# Redesigning a minibinder against RuvC

A tyrosine flanked by two glycines sits in a loop of RuvC, the bacterial endonuclease that resolves Holliday junctions. That loop and the helices around it form the site for this 67-residue minibinder. Every structure and binding effect described here is a computer prediction, not a measurement.

Target: MLGIDPGTIVTGFGFVDEEDNHLFYINSGTINLSQKSDIGIRFQQIYNEVEKLIQSFKPNAVIMEKGFYSKNVQTVIKLAQVNGIIMLASVNAAIPVLEYTPLEVKLAVVGYGAAKKEQVQHMVSHILRMDKPISSHHEADALGVAICHLHRKVKYKK

Starting binder: SKKEEILEIIELAKSGEATQDEGFEKMKKVVDKSDKELIEFVKEQAEKQPDNRLSNGLYFLYYVLNQ

Predicted structure:
């Protein structure tokens, strides 16, 4: 599974696999874009980097966080545009896309909706049995949304 | 006993009679931060659960109580 934490400057990604109901860390990182680049070029780079990630790791699904909150309307608009670009790259590669709210992620990862971001990051590292610290909050958020999907699909039935 | 109360809350979560948030809040009222034996019991219960979400919630409580 490929989890993505969308951003116009820094986008987090994380690959998590499942075997015999155990979750495994595969890889994670960030897509870093220059604020000096035109927004259209940044969108193209996001598309191209997501396409490369999909081609390299061939995930069964792309999982994204939704329901952005900001006092700045332009920030909300730009994040929605980034989500659309990631979704397009995924659809063009024939990879299904699923979305979860921050609350859904917190409930799946820590079992408590009021958990702080630092606490969620700790639980991500614990669940995936990571030997190295997560280097970015963006990576932690991306890994967390992938965990959320993998834990919820097992419990979700018709 | 307090250990019995913890086990009862776990059973409510397993049956679906309590939500994740309800179970967490109930356990916070039972387990005092100074009770190291009871905190370790919570960790032991987390390790015994086959359900990932229940295990994660119990371990999270253990983590919070050790801060």
């Amino acid at each position: 599974m490929l989890g993505i934490d969308p951003g116009t400057i820094v986008t987090g990604f994380g690959f998590v696999d499942e075997e015999d109901n155990h979750l495994f860390y595969i890889n994670s990182g960030t897509i870093n874009l220059s604020q000096k680049s035109d927004i259209g070029i940044r969108f193209q780079q996001i598309y191209n980097e997501v396409e490369k990630l999909i081609q390299s790791f061939k995930p069964n699904a792309v999982i994204m966080e939704k329901g952005f909150y900001s006092k700045n309307v332009q920030t909300v608009i730009k994040l929605a545009q980034v989500n659309g670009i990631i979704m397009l790259a995924s659809v063009n590669a024939a990879i299904p896309v699923l979305e979860y709210t921050p609350l859904e992620v917190k409930l799946a990862v820590v079992g408590y909706g009021a958990a702080k971001k630092e606490q969620v990051q700790h639980m991500v590292s614990h669940i995936l049995r990571m030997d190295k610290p997560i280097s970015s909050h963006h990576e932690a958020d991306a890994l967390g949304v992938a965990i959320c999907h993998l834990h919820r699909k097992v419990k979700y039935k018709k | 006993s307090k250990k019995e109360e913890i086990l009862e809350i776990i059973e409510l979560a397993k049956s679906g009679e309590a939500t994740q948030d309800e179970g967490f809040e109930k356990m916070k009222k039972v387990v005092d931060k100074s009770d190291k034996e009871l905190i370790e019991f919570v960790k032991e219960q987390a390790e015994k659960q086959p359900d990932n979400r229940l295990s994660n919630g119990l371990y999270f409580l253990y983590y919070v109580l050790n801060q």

At the outset, the binder's helix 2 lies along target G111, Y112 and G113, while its helix 4 faces target residues including M123, I127 and H151. Each round makes replacements in the working design, the best binder so far, and is compared against it.

## Round 1: E25Y and N52H

Binder E25 rests against target Y112 and hydrogen-bonds to it, while loop residue N52 touches target H151. The replacements are predicted to be tolerated, and the working design is unchanged. Y25 reproduces the glutamate's contacts, and H52 also reaches target V154, without evident gain.

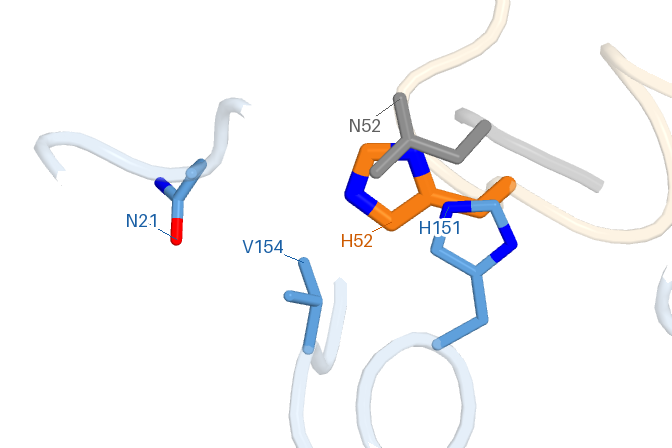
N52H beside target N21, H151 and V154, with the old side chain gray, the new one orange and target residues blue. Throughout, dashed lines are the polar contacts of just the one model drawn; only those that persist from model to model count as bonds in the text.

## Round 2: F60L

F60, on binder helix 4, nestles among target V110, Y112, Q119 and M123. Leucine is predicted to bind worse and is dropped. The model cannot place this variant reliably, but a smaller side chain plausibly underfills this largely hydrophobic pocket.

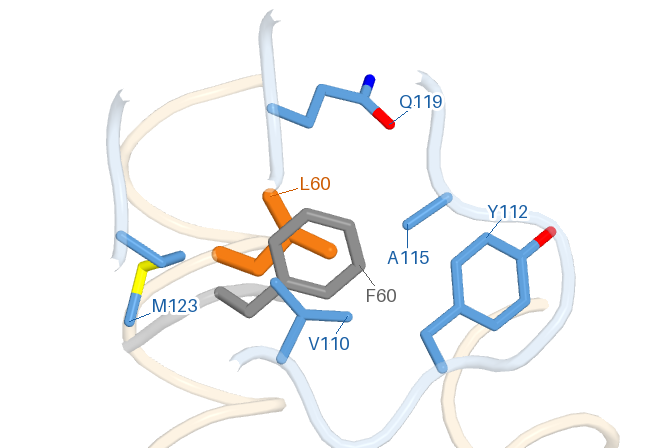
F60L with target V110, Y112, Q119 and M123.

## Round 3: F24Y and Y59S

Binder F24 leans on target Y112, and Y59 covers target M123 and H126. The pair is superior by the score and enters the working design. Y24 keeps the ring contact, S59 only grazes its neighbors, and E25 no longer rests against Y112. These contacts do not explain the gain, and neither replacement can be credited alone.

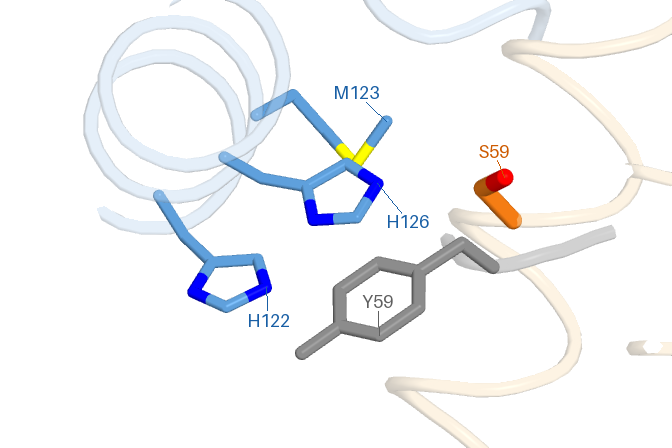
Y59S with target H122, M123 and H126.

## Round 4: R53E

R53, on binder helix 4, touches target A108 and R152, despite sharing the latter's positive charge, and hydrogen-bonds to the backbone of target C148. Reversing its charge is predicted to be damaging, so arginine stays. The resulting pose is uncertain; losing the backbone bond may outweigh relief from repulsion in this setting.

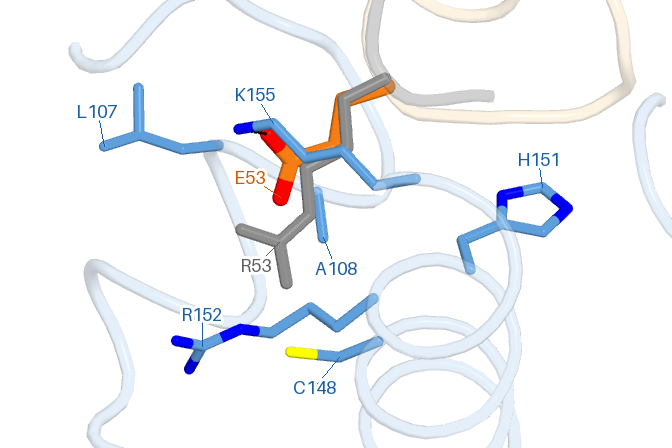
R53E with target A108, C148 and R152.

## Round 5: Y24L

Binder Y24 lies against target Y112. With leucine there, the design is inferior by the score and is set aside. No dependable pose emerges, though a flat aromatic ring probably suits the target tyrosine better than a branched side chain.

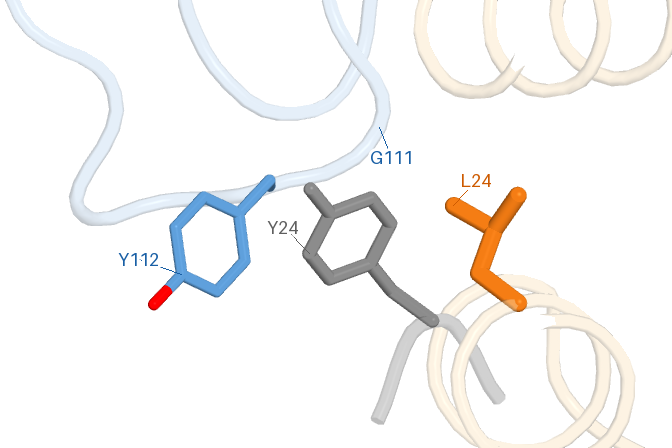
Y24L with target G111 and Y112.

## Round 6: P50W and G57W

Binder loop residue P50 brushes target K155, and G57 on helix 4 skims target V110 and G111. The double tryptophan variant is predicted to bind far worse and is discarded. Its placement is unreliable. Crowding by either large ring is plausible, as is disturbing the loop by removing proline.

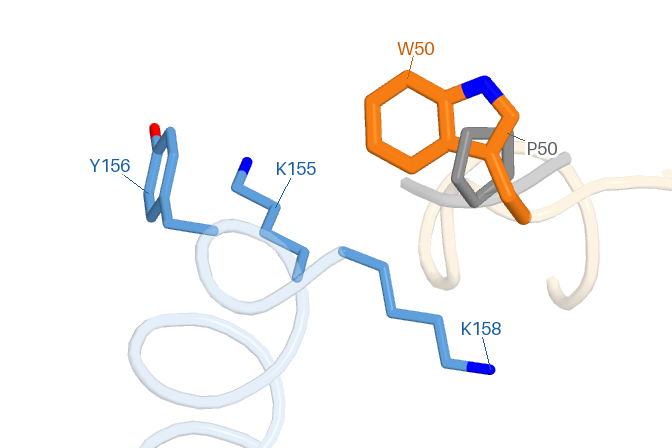
P50W with target K155, Y156 and K158.

## Round 7: N56T

Binder N56 hydrogen-bonds to target H151 and the backbone of A108, and contacts target I127. Threonine is predicted to be damaging, so N56 remains. The geometry is unresolved, but threonine probably cannot bridge both partners as an amide can.

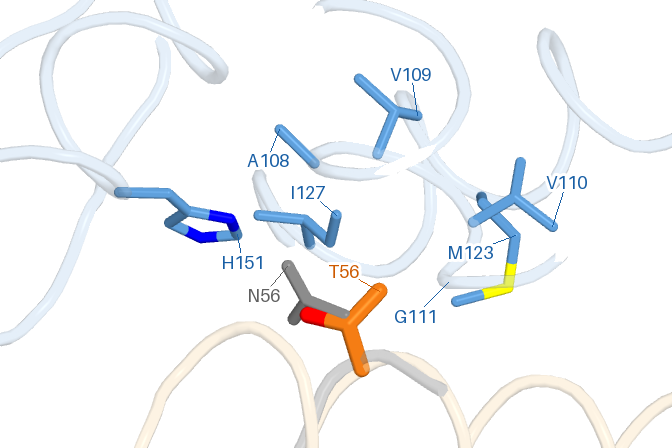
N56T with target A108, I127 and H151.

## Round 8: F60Y

This replacement adds a hydroxyl to the binder ring held by target V110, Y112, Q119 and M123. It is far inferior by the score, and F60 stays. There is no trustworthy pose, but the pocket may lack room or a partner for a buried hydroxyl.

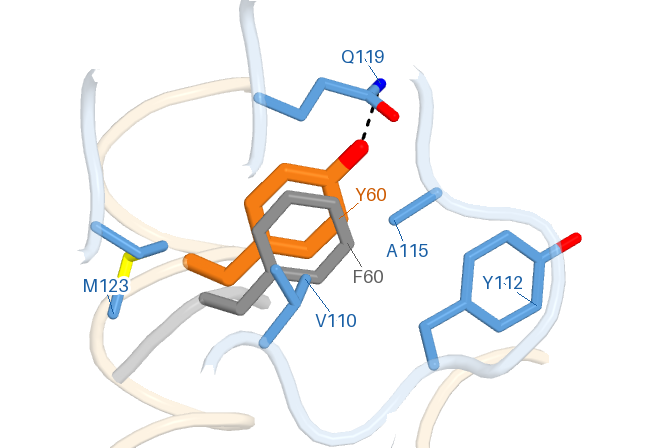
F60Y with target V110, Y112, Q119 and M123.

## Round 9: N56I and Y63L

Binder N56 links target A108, I127 and H151, while Y63, further along helix 4, meets target H122. Predicted binding is far worse, and neither replacement is kept. The complex is poorly defined. Isoleucine cannot supply the amide's hydrogen bonds and leucine has no ring, so either could contribute.

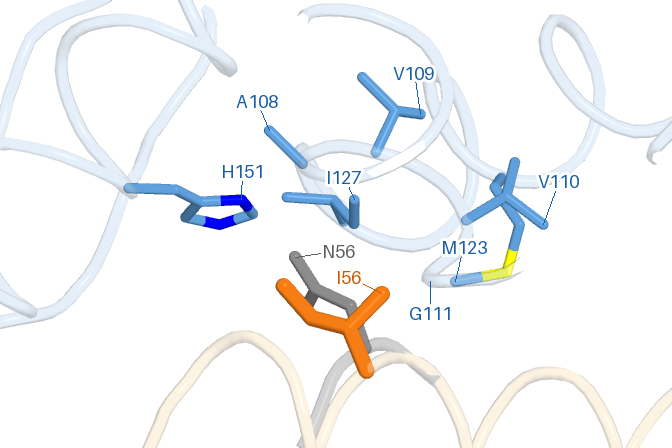
N56I with target A108, I127 and H151.

## Round 10: R53E and Y63H

Binder R53 contacts target A108, C148 and R152, and Y63 lies against target H122. Together the replacements are predicted to be severely damaging and are rejected. Again the pose is uncertain. Since R53E alone costs less, the smaller, more polar ring at 63 probably adds to the loss.

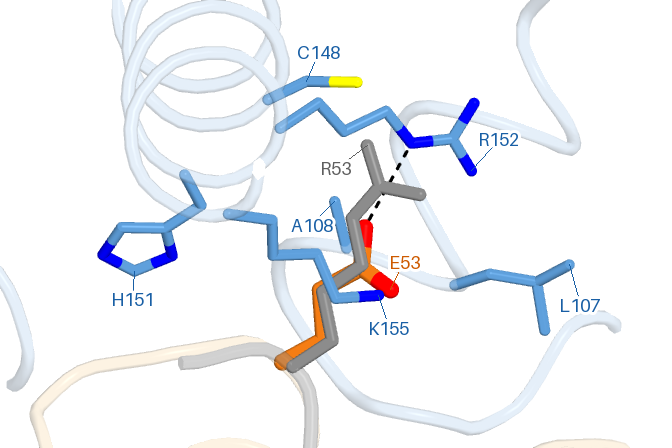
R53E with target A108, C148 and R152.

## Round 11: D51E and Y63W

Binder loop residue D51 makes only glancing contact with target V154, and Y63 rests on target H122. This combination is predicted to be advantageous and becomes the working design.

E51 hydrogen-bonds to target H22, forms a salt bridge with target R129, and bonds through its backbone to target H151. W63 keeps the H122 contact and adds a hydrogen bond. Longer reach at 51 and the indole at 63 could both help, apparently outweighing the loss of binder E25's bond to Y112 and binder N52's contact with H151.

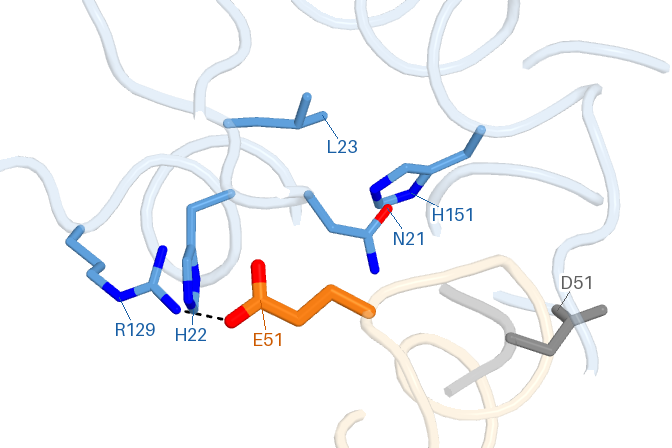
D51E with target H22, R129 and H151, the old binder laid onto the new pose.

## Round 12: S59Y and N66S

Binder S59 hardly reaches target M123 and H126, and N66 has no stable target contact. The variant is predicted to bind better, and both replacements carry forward.

The restored Y59 covers M123 and H126, while S66 remains uninvolved. The binder's E25 and N52 contacts return, although E51 loses its salt bridge. The added ring surface is a plausible explanation, but it is not isolated, and round 3 improved while removing that same ring.

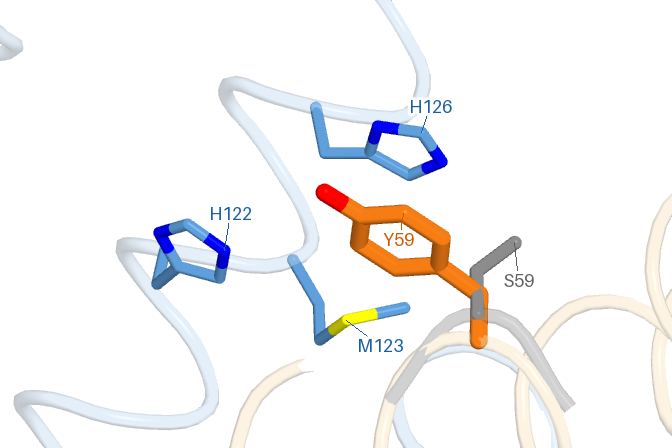
S59Y with target H122, M123 and H126.

## Round 13: G57Y

Binder G57 sits lightly against target V110 and G111. Tyrosine is predicted to be strongly damaging and is not retained. Y57 contacts G111, and binder D21 and W63 gain contacts with target Y112 and Q119, respectively. However, binder Q20 loses its hold on target L107, and E25 its bond to Y112. The rigid ring may push helix 2 out of position.

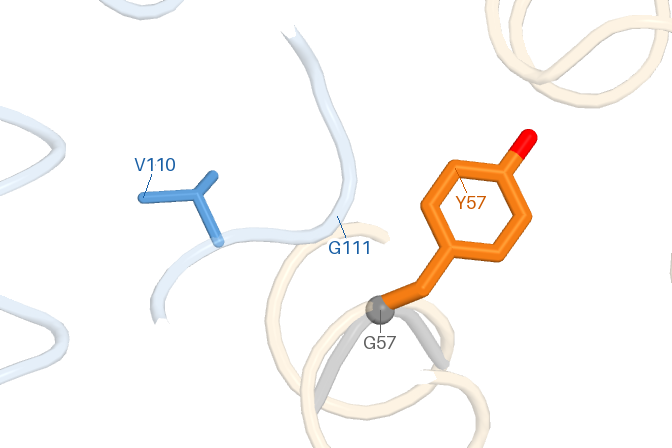
G57Y with target V110 and G111.

## Round 14: G57Q

Glutamine now replaces the same binder glycine beside target V110 and G111. It is superior by the score and joins the working design. Q57 lies against G111 and hydrogen-bonds to its backbone and to target Y156. The pose shifts, with binder W63 reaching target Q119 and binder Q20 leaving G111. A slender, flexible amide seems to satisfy exposed backbone where bulky rings fit poorly.

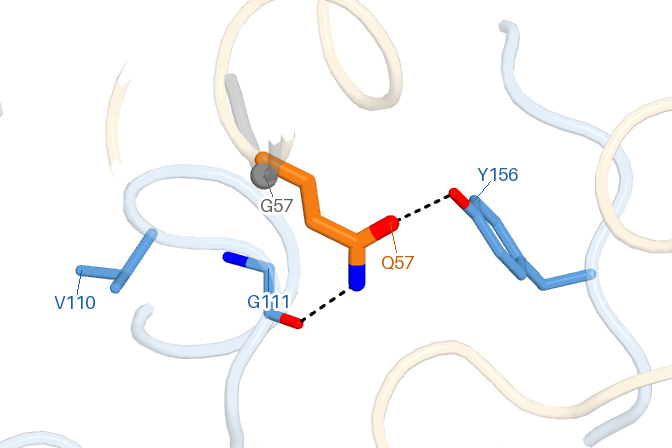
G57Q with target V110, G111 and Y156.

## Round 15: F60W

Binder F60 still occupies the pocket formed by target V110, Y112, Q119 and M123. Predicted binding is worse with tryptophan, so phenylalanine remains. W60 gains target H122 but leaves Y112, while binder E25 loses its Y112 bond and W63 its Q119 contact. Together with the leucine and tyrosine results, this suggests a pocket closely matched to phenylalanine.

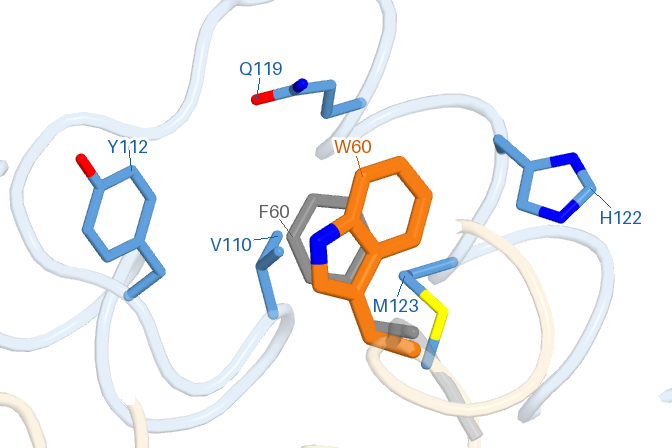
F60W with target V110, Y112, Q119, H122 and M123.

## Round 16: K14M and R53Q

K14, on binder helix 1, grazes target K155, and R53 now touches target A108 and H151. The pair is predicted to be tolerated, leaving the working design as it is. M14 merely brushes target V154. Q53 contacts target A108, R152, V154 and Y156 and hydrogen-bonds to the backbone of H151, K153 and V154, while binder W63 loses target Q119. More contacts need not mean better predicted binding.

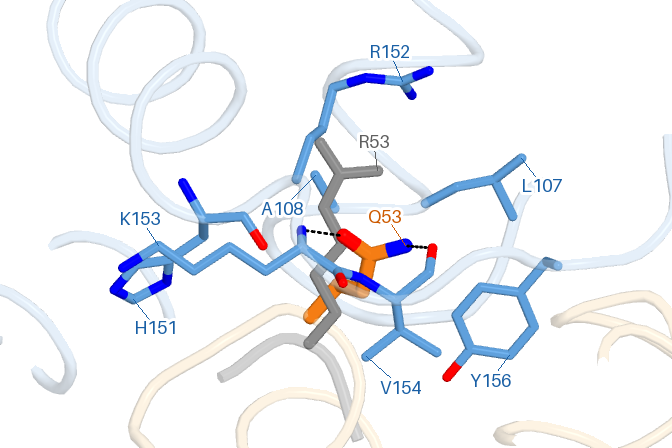
R53Q with target A108, H151, R152, K153, V154 and Y156.

## Round 17: R53E

Binder R53, lying against target A108 and H151, is again replaced by glutamate. The change is predicted to be advantageous and is kept. E53 retains both contacts and adds a salt bridge to target R152. Why the reversal from round 4? The pose has since shifted and R53 no longer bonds to target C148, so there may be less to lose and better geometry for charge pairing.

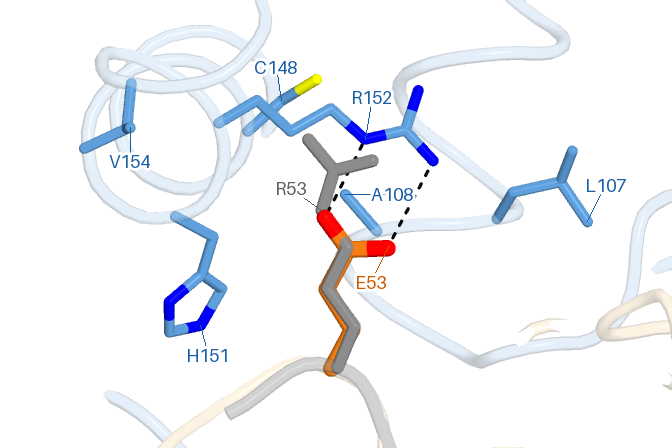
R53E with target A108, H151 and R152.

## What the target wants

The round 17 design is the best overall. It carries F24Y, D51E, R53E, G57Q, Y63W and N66S, has a confidently modelled interface, and is predicted to bind far better than the starting binder.

Final binder: SKKEEILEIIELAKSGEATQDEGYEKMKKVVDKSDKELIEFVKEQAEKQPENELSNQLYFLYWVLSQ

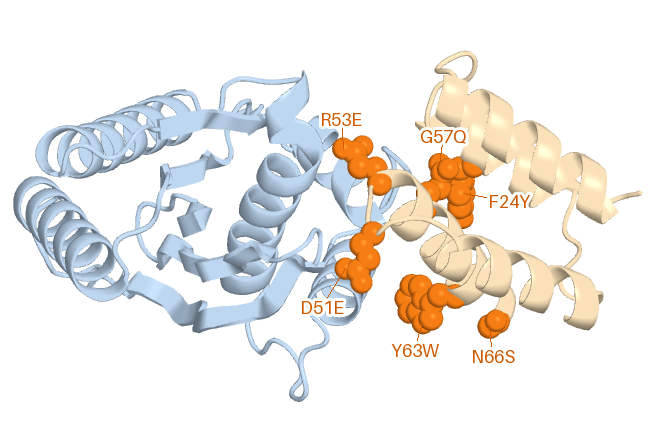
The final complex, with the target pale blue, the binder pale orange and side chains that differ from the start as orange spheres.

The predictions favor an aromatic core on the binder: F60 in the pocket between target V110, Y112, Q119 and M123, with a tyrosine at 24 against Y112. W63 against H122 and Y59 over M123 and H126 extend it, though neither is tested alone.

Around that core, they favor polar side chains of the right length. Binder N56 bridges target A108 and H151, Q57 meets the G111 backbone, and Q20, D21 and E25 hydrogen-bond to target L107, G113 and Y112, respectively. In the final model, glutamates at 51 and 53 pair with target R129 and R152, although the benefit at 53 depends on the surrounding design.

The predictions argue against leucine at 24, β-branched residues at 56, bulky rings at 57, and leucine, tyrosine or tryptophan at 60. Smaller side chains at 63 also look unfavorable, though they appear only alongside other replacements.